The starting design was a nanobody modelled against a bacterial HicB family antitoxin, from a type II toxin-antitoxin system.

Target sequence: MTHTYTALIQQRGEWWVGRIQEIPSVNCQEKTRDELLDTLKITLGEILEINRKEAISLAENGYQAIAVQL

Starting nanobody: EVQLVESGGGLVQPGGSLRLSCAASGRTSGLYLMAWYRQAPGKGRELVAGINNDGGANYADSVKGRFTISRDNAKNTLYLQMNSLRPEDTAVYYCAATHLFLPLPSVYDSRLFFYWGQGTLVTVSS

Modelled complex:
């Protein structure tokens, strides 16, 4: 299944601001729309990796990785 | 994508001063929060001071009044002026930065910083 995230973006004054709807902690601002979209992509990747590492750390040794379909 | 390089550490007597610098290069557009963290031997990393892109600053209680964080956006450089240094200030000092557009108190959560420098050692000893 292809996984796609949704960016919610808007211009506020001279700044473009945005956030990833599915992971709202990914929140960024830039001077241009194109820069914002690029920064959101980078930031989303970093947050996903941080969350992955944290979850594994909390699971301790012996965990199983099982796919969950929605 | 962002490289941070600290400089200015060294050996200094109690009561002395040092100024740390952190040069940022690469994808520096949109770095909203920057901070100085430090780690003393055998301890975890702790916030020293953080700053947003608008000049708002937050300081750990232990350094308030003695340290000043500042940022030169034209040079992509973060600074920490450290005055009245004490032996308990001895630590490796790290520069940290994130693109996340978050309130200034978020600087206390080190997990939010994507980019870290290699650190510069500050030793305060007679």
């Amino acid at each position: 299944m292809t996984h796609t995230y949704t960016a919610l973006i808007q211009q506020r004054g001279e700044w473009w601001v945005g956030r990833i709807q599915e992971i709202p902690s990914v929140n960024c601002q830039e001077k241009t729309r194109d820069e914002l979209l690029d920064t959101l992509k980078i930031t989303l990747g970093e947050i996903l990796e941080i969350n992955r590492k944290e979850a594994i750390s909390l699971a301790e040794n012996g965990y199983q990785a099982i796919a969950v379909q929605l | 994508e962002v490289q941070l390089v600290e400089s200015g550490g060294g050996l200094v007597q109690p009561g002395g001063s040092l100024r740390l610098s952190c040069a940022a290069s690469g994808r520096t557009s949109g770095l909203y929060l920057m901070a100085w963290y430090r780690q003393a031997p055998g301890k975890g990393r702790e916030l020293v001071a953080g700053i947003n892109n608008d000049g708002g600053a937050n300081y750990a209680d232990s350094v308030k009044g003695r340290f000043t964080i500042s940022r030169d956006n034209a040079k992509n450089t973060l600074y920490l002026q450290m005055n009245s240094l004490r032996p308990e200030d001895t630590a490796v000092y790290y520069c940290a930065a994130t693109h996340l557009f978050l309130p200034l108190p978020s600087v206390y959560d080190s997990r939010l910083f994507f980019y870290w420098g290699q650190g510069t050692l500050v030793t305060v000893s007679s």

Residues are numbered sequentially along each chain, not by an antibody scheme. In the binder's CDR1, Arg27 formed salt bridges with target Glu30 and Asp38 and hydrogen bonds with Thr39 and the Glu35 backbone. Binder Ser29 also hydrogen-bonded to Glu30.

In CDR3, His99, Leu100 and Phe114 lay along the target's helical surface from Thr39 to Ile50, and Arg111 paired with target Glu54. Binder Phe101 sat against the target strand running from Asn27 to Gln29.

All structures and binding effects described here were computed, not measured.

## Phe114 to His

The first swap changed binder Phe114 to His, replacing a ring that rested on target Thr43, Glu46, Ile47 and Ile50. The mutant scored below the starting design. It could not be placed reliably on the target, but a smaller, more polar ring probably suited the two isoleucines less well.

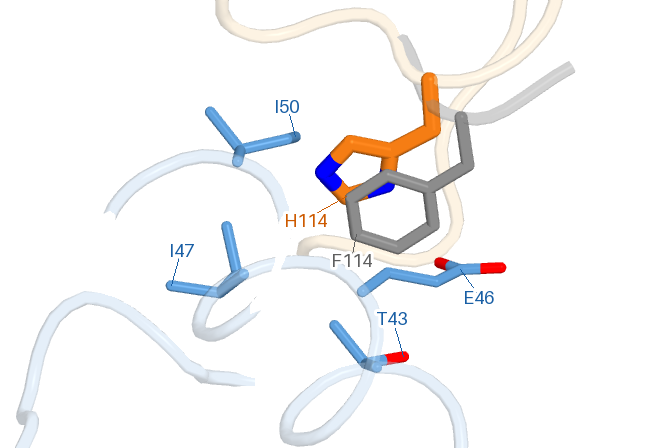
Phe114 to His, with the old side chain in gray, the new one in orange, and target Thr43, Glu46, Ile47 and Ile50 in blue. Only one of the repeated predictions is pictured each time, with dashes for its possible hydrogen bonds; the description keeps to bonds found in a majority of the models.

## Phe114 to Arg

At the same helical patch, the next swap took Phe114 to Arg. This was predicted to weaken binding, and the arrangement of the complex was uncertain. Arginine could in principle pair with target Glu46, but it seemed a poor substitute for a nonpolar ring.

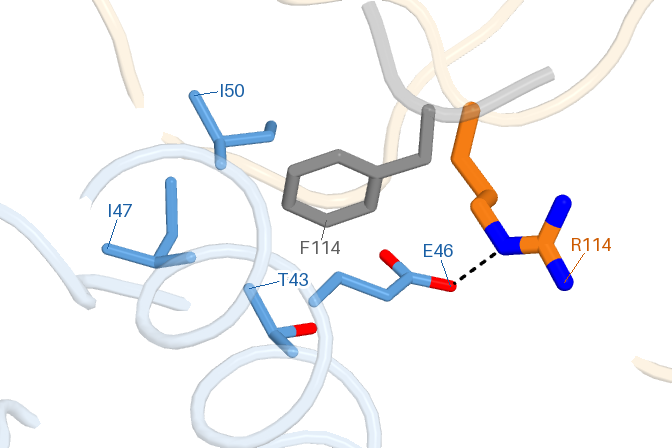
Phe114 to Arg, beside target Thr43, Glu46, Ile47 and Ile50.

## Leu100 to Tyr

Binder Leu100 touched target Thr43 and Ile47. With Leu100 changed to Tyr, the design came out behind in the prediction. No dependable structure emerged, though a long, rigid ring may have fitted badly where leucine had sat.

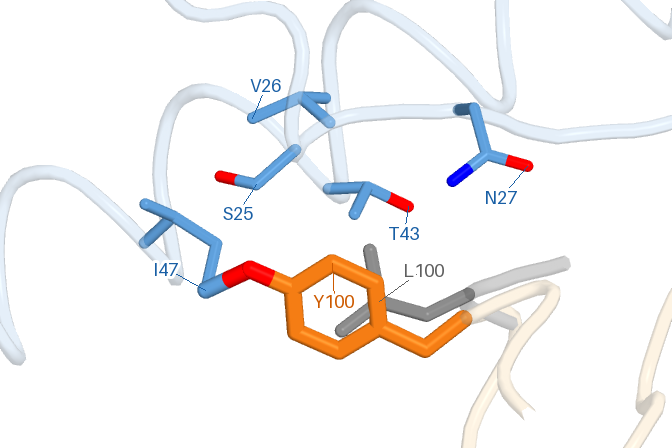
Leu100 to Tyr, with target Ser25, Val26, Asn27, Thr43 and Ile47.

## Leu100 to Ser

Swapping Leu100 to Ser put a small polar group in place of the side chain that met target Thr43 and Ile47. The mutant scored below the starting design. Its contacts were unresolved, but serine presumably offered too little nonpolar surface to cover those residues.

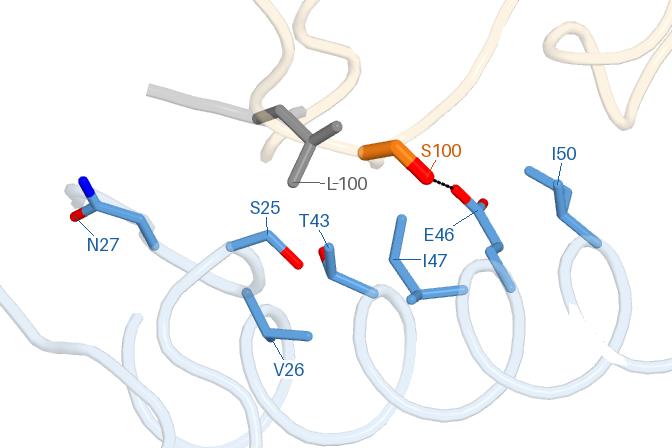
Leu100 to Ser, among target residues including Asn27, Thr43 and Ile47.

## Ser29 to Leu

In CDR1, changing Ser29 to Leu replaced a hydrogen-bond partner of target Glu30. The swap was predicted to weaken binding. The model gave no trustworthy placement, and a purely hydrocarbon side chain was plausibly a poor neighbor for a carboxylate.

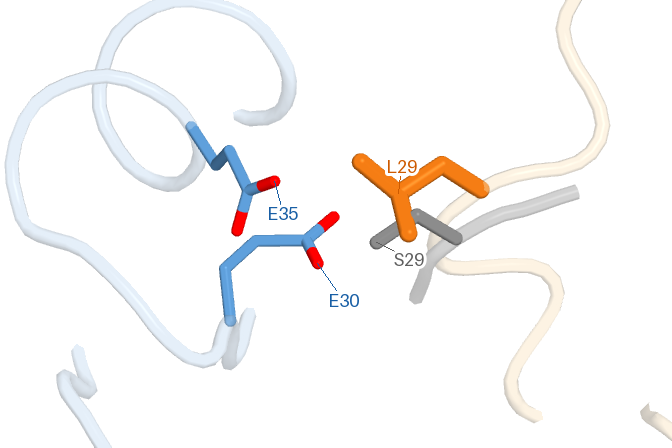
Ser29 to Leu, near target Glu30 and Glu35.

## Pro105 to Asp

Pro105 in CDR3 had no consistent contact with the target. Changing Pro105 to Asp left the prediction about level, and the starting design was retained. The mutant's position on the target was uncertain, so contacts offered no explanation.

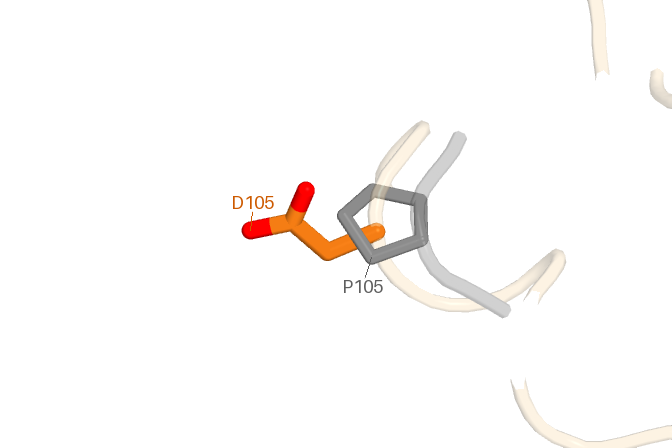
Pro105 to Asp, with no target residue close enough to be drawn.

## Phe101 to Ile

Binder Phe101 lay against target Asn27, Cys28 and Gln29, with its backbone hydrogen-bonded to Asn27. Swapping Phe101 to Ile was predicted to strengthen binding, and this mutant became the best design so far.

Isoleucine kept the packing and the backbone-to-backbone bond, although another hydrogen bond to Asn27 disappeared. Side chains branched at the beta carbon favor an extended backbone, which may have helped the loop pair with the target strand.

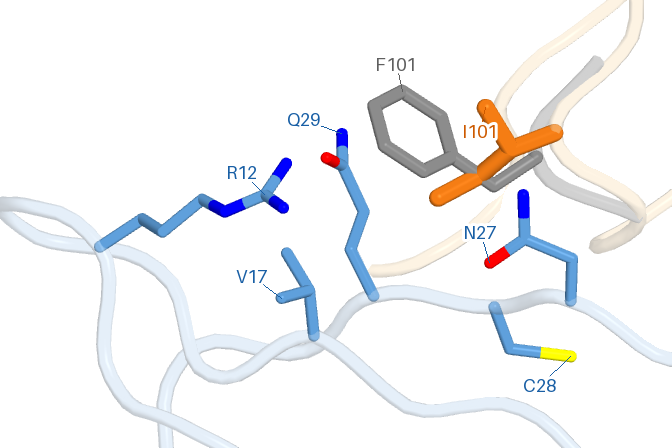
Phe101 to Ile, with target Arg12, Val17, Asn27, Cys28 and Gln29.

## Tyr32 to Lys

With Ile101 carried forward, binder Tyr32 leaned on target Gln29. The swap of Tyr32 to Lys came out far behind in the prediction. No reliable binding geometry was found. A flexible, charged chain may have lacked the ring's ability to support this contact or the surrounding loop.

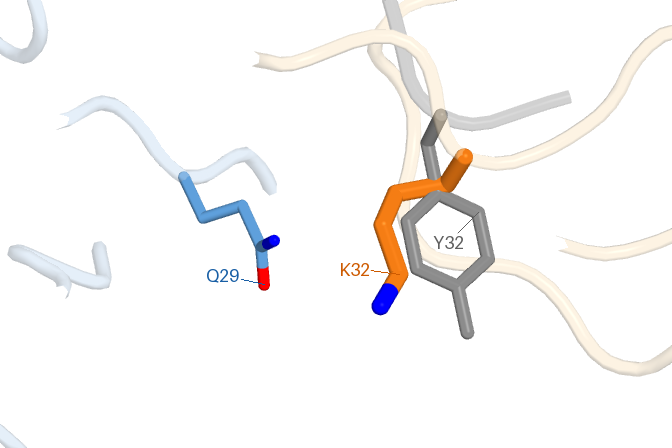
Tyr32 to Lys, next to target Gln29.

## Phe114 to Tyr

Changing Phe114 to Tyr added a hydroxyl to the ring covering target Thr43, Glu46, Ile47 and Ile50. The mutant scored below the best design so far.

Tyrosine kept Glu46 and Ile50 but lost Thr43 and Ile47, suggesting that the polar tip shifted the ring. Binder Arg27 also stopped packing against target Asp38. New contacts from binder Leu100 to target Val26 and Ile47, and a hydrogen bond from binder Tyr115 to target Glu46, apparently did not compensate.

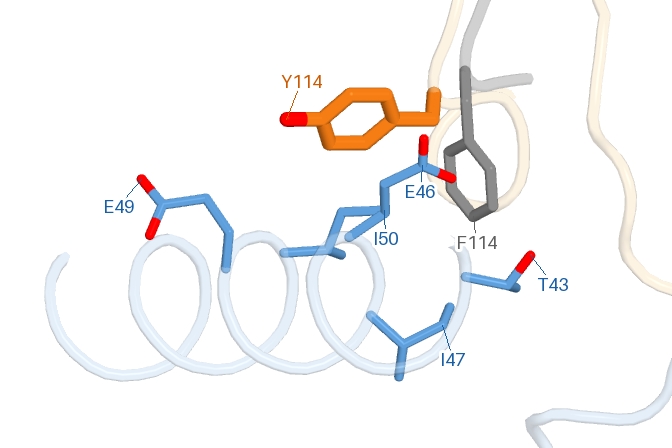
Phe114 to Tyr, with target Thr43, Glu46, Ile47, Glu49 and Ile50.

## Ser29 to Lys

The swap of Ser29 to Lys placed a positive charge where serine had hydrogen-bonded to target Glu30. Predicted binding was essentially unchanged, and serine stayed.

Lysine lay against target Lys31 instead of pairing with Glu30, while binder Arg27 traded its Glu30 salt bridge for simple packing. Binder Arg111 gained target Ile50, and binder Phe114 lost target Thr43. These shifts may have roughly cancelled.

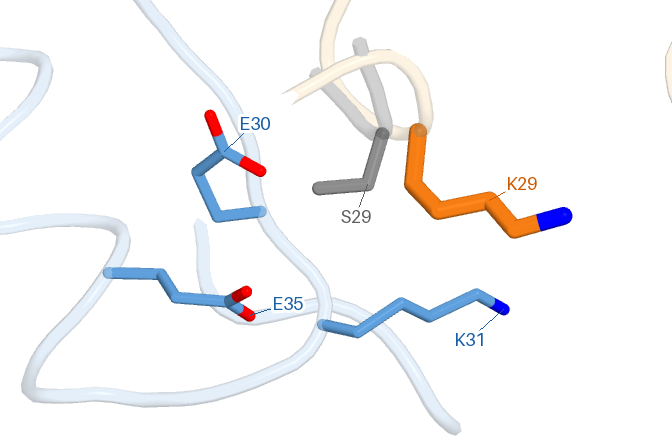
Ser29 to Lys, near target Glu30, Lys31 and Glu35.

## Gly30 to Leu

Binder Gly30 hydrogen-bonded through its backbone to target Glu30. Changing Gly30 to Leu was predicted to weaken binding greatly, and left the complex poorly defined. Glycine fits tight spaces and allows unusual backbone angles, and either property could have mattered here.

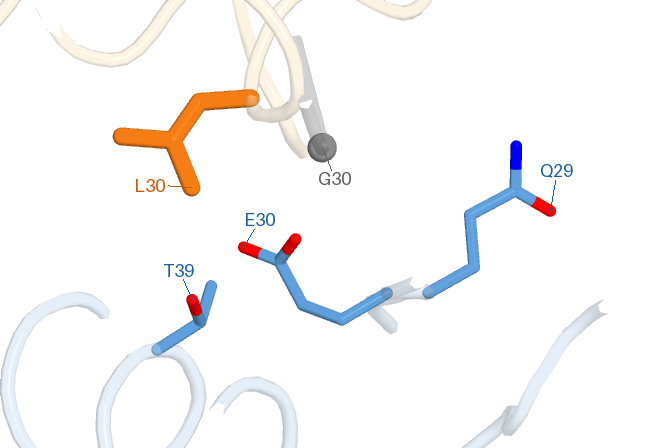
Gly30 to Leu, with target Gln29, Glu30 and Thr39.

## Leu100 to Phe

In the best design so far, binder Leu100 rested on target Thr43. The mutant taking Leu100 to Phe scored far below that design. Its contacts could not be assigned with confidence, but the result suggested that hydrophobicity was not enough without leucine's shape.

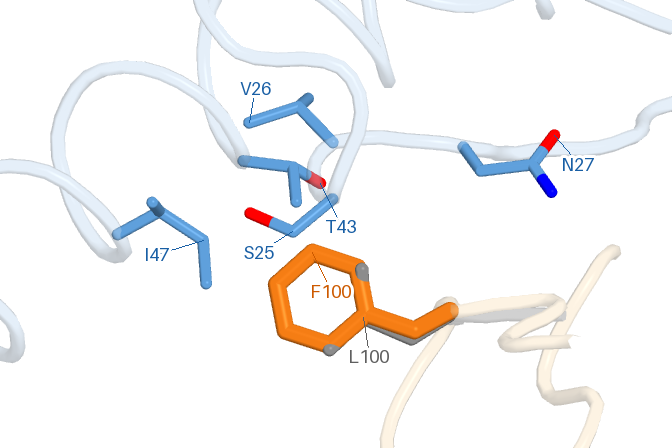
Leu100 to Phe, with target Ser25, Val26, Asn27, Thr43 and Ile47.

## His99 to Tyr

Binder His99 touched Thr39 on the target helix. Swapping His99 to Tyr came out far ahead in the prediction, so the best design so far now carried both Tyr99 and Ile101.

Tyrosine kept Thr39 and also reached target Ile42. Binder Arg27 gained Ile42 too but lost its salt bridge to target Asp38. Binder Leu100 regained target Ile47, while binder Phe114 lost Ile47 and Ile50. Better coverage of the nonpolar Ile42 by the larger ring probably outweighed the losses.

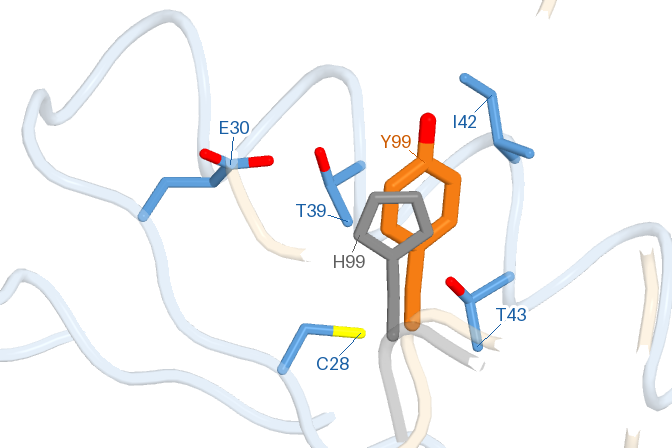
His99 to Tyr, with target Cys28, Glu30, Thr39, Ile42 and Thr43.

## Tyr99 to Arg

Next, Tyr99 to Arg replaced the ring lying on target Thr39 and Ile42. This was predicted to weaken binding sharply.

Arginine kept Thr39 and formed a salt bridge with target Glu30, and binder Arg27 recovered its bridge to target Asp38. Neither arginine touched Ile42, however, and binder Phe114 exchanged target Thr43 for Ile50. The added charge pairs seemed to be worth less than the packing around Ile42.

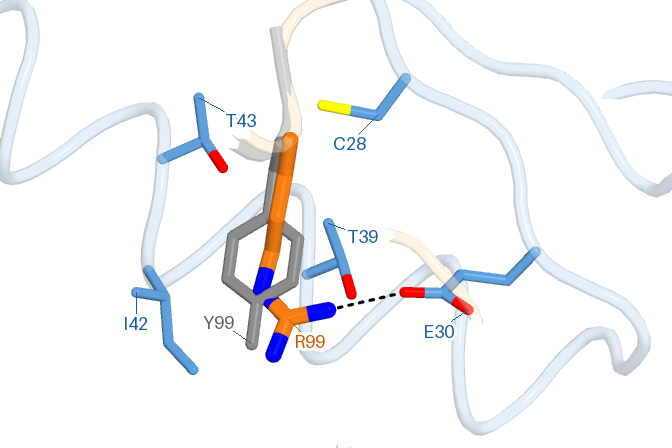
Tyr99 to Arg, with target Cys28, Glu30, Thr39, Ile42 and Thr43.

## Tyr32 to Arg

By this stage, binder Tyr32 only grazed target Gln29. Changing Tyr32 to Arg put the mutant far behind in the prediction. Arginine lay against both Trp15 and Gln29 of the target, so the contacts did not explain the drop. As with lysine, the cost may have come from adding charge or removing a ring that supported the binder's own loops.

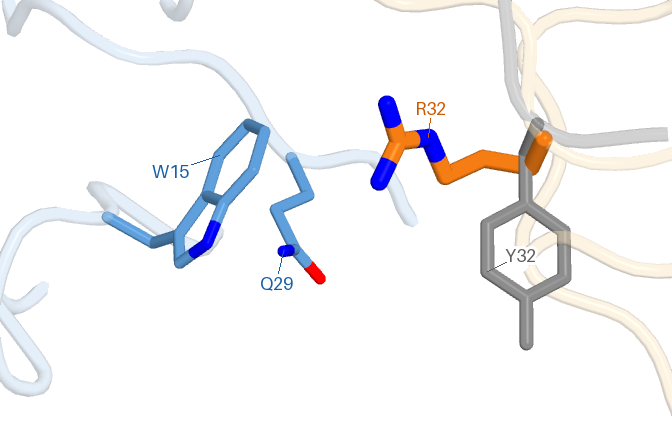
Tyr32 to Arg, beside target Trp15 and Gln29.

## Gly30 to Tyr

Swapping Gly30 to Tyr added a ring where the binder backbone bonded to target Glu30. The mutant scored far below the best design so far.

Tyrosine pressed against Glu30, but the backbone hydrogen bond was gone, suggesting that its bulk displaced the loop. The drop came despite a restored salt bridge from binder Arg27 to target Asp38 and renewed contact between binder Phe114 and target Ile47.

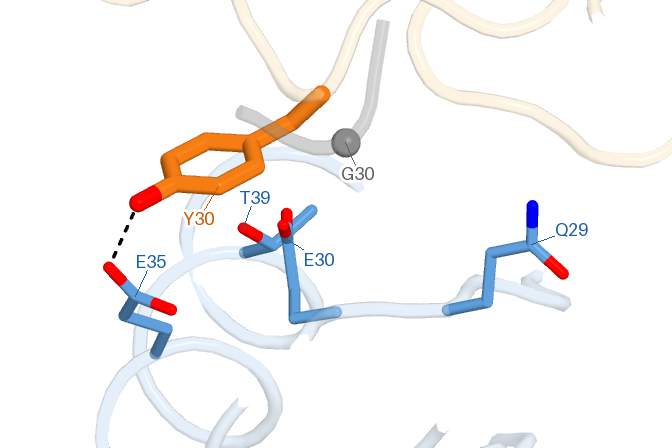
Gly30 to Tyr, with target Gln29, Glu30, Glu35 and Thr39.

## Leu100 to Tyr, between Tyr99 and Ile101

The swap of Leu100 to Tyr recurred with new neighbors, again replacing a leucine that met target Thr43 and Ile47. It was predicted to weaken binding greatly.

Tyrosine retained those contacts, touched target Ser25 and Val26, and hydrogen-bonded to Ser25, including its backbone. The contacts alone did not account for the result, though accommodating the ring may have strained the fit.

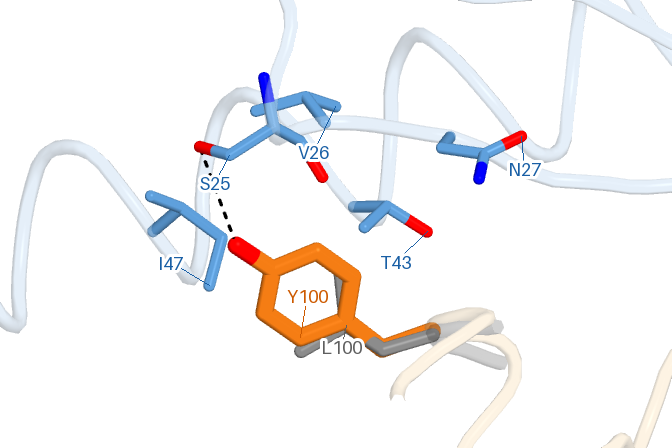
Leu100 to Tyr, surrounded by target Ser25, Val26, Asn27, Thr43 and Ile47.

## Gly30 to Phe

Another mutant took Gly30 to Phe, at the site of the backbone bond to target Glu30. It came out far behind in the prediction and had no well-defined placement. Together with leucine and tyrosine, it suggested that this position had little room for bulk.

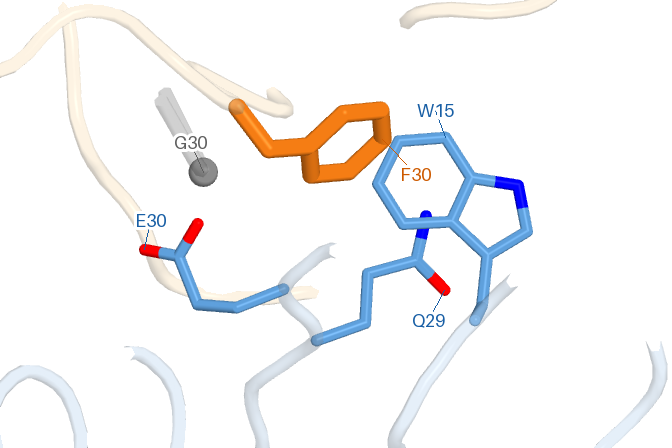
Gly30 to Phe, near target Trp15, Gln29 and Glu30.

## Leu100 to Asn

Changing Leu100 to Asn put an amide of similar size in place of the side chain touching target Thr43 and Ile47. The mutant scored far below the best design so far.

Asparagine kept Thr43 and hydrogen-bonded to the target backbone at Ser25 and Asn27, but lost Ile47. Binder Tyr115 gained a hydrogen bond to target Glu46, while binder Phe114 lost target Thr43. Polar groups must shed water to form such bonds, which probably left too little gain to replace leucine's packing.

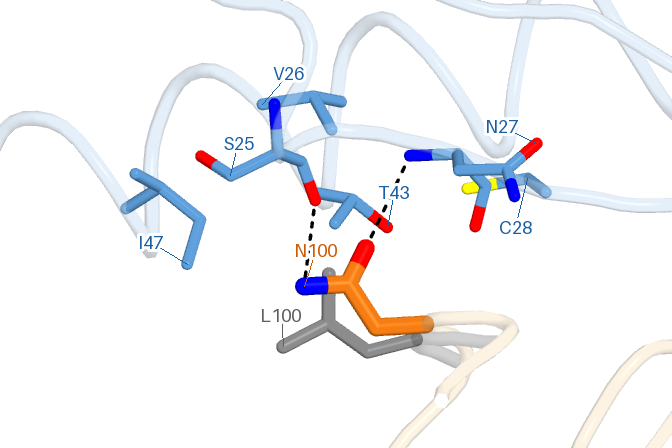
Leu100 to Asn, with target Ser25, Val26, Asn27, Cys28, Thr43 and Ile47.

## The final design and the target's preferences

The best design overall carried Phe101 to Ile and His99 to Tyr. It came out far ahead of the start in the prediction, with a confidently modelled interface.

Final nanobody: EVQLVESGGGLVQPGGSLRLSCAASGRTSGLYLMAWYRQAPGKGRELVAGINNDGGANYADSVKGRFTISRDNAKNTLYLQMNSLRPEDTAVYYCAATYLILPLPSVYDSRLFFYWGQGTLVTVSS

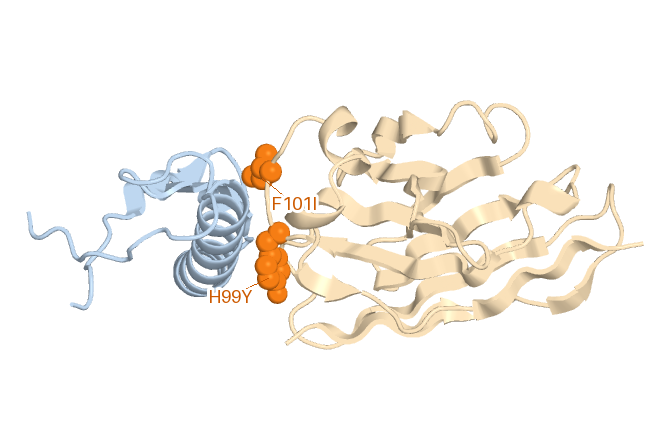
The final complex, with the target in pale blue, the binder in pale orange, and the changed side chains, Tyr99 and Ile101, as orange spheres.

Along the target helix, the predictions favored closely fitting, largely nonpolar CDR3 side chains: Tyr99 over target Thr39 and Ile42, Leu100 on target Thr43 and Ile47, and Phe114 against target Thr43 and Glu46. At the target strand, they preferred the branched Ile101 to phenylalanine, with its backbone paired to target Asn27.

Polar contacts completed the modelled interface. Binder Ser29 and the Gly30 backbone hydrogen-bonded to target Glu30. Binder Arg27 bonded to target Thr39 and lay against Ile42, and binder Arg111 paired with target Glu54, although neither arginine was ever swapped.

On the binder, the predictions disfavored bulk at position 30, positive residues in place of Tyr32 or Tyr99, aromatic or polar replacements for Leu100, and more polar replacements for Phe114. Position 29 tolerated lysine but not leucine. Overall, they favored well-shaped packing on the helix and preserved backbone hydrogen bonds to target Glu30 and the Asn27 backbone over extra polar contacts gained at their expense.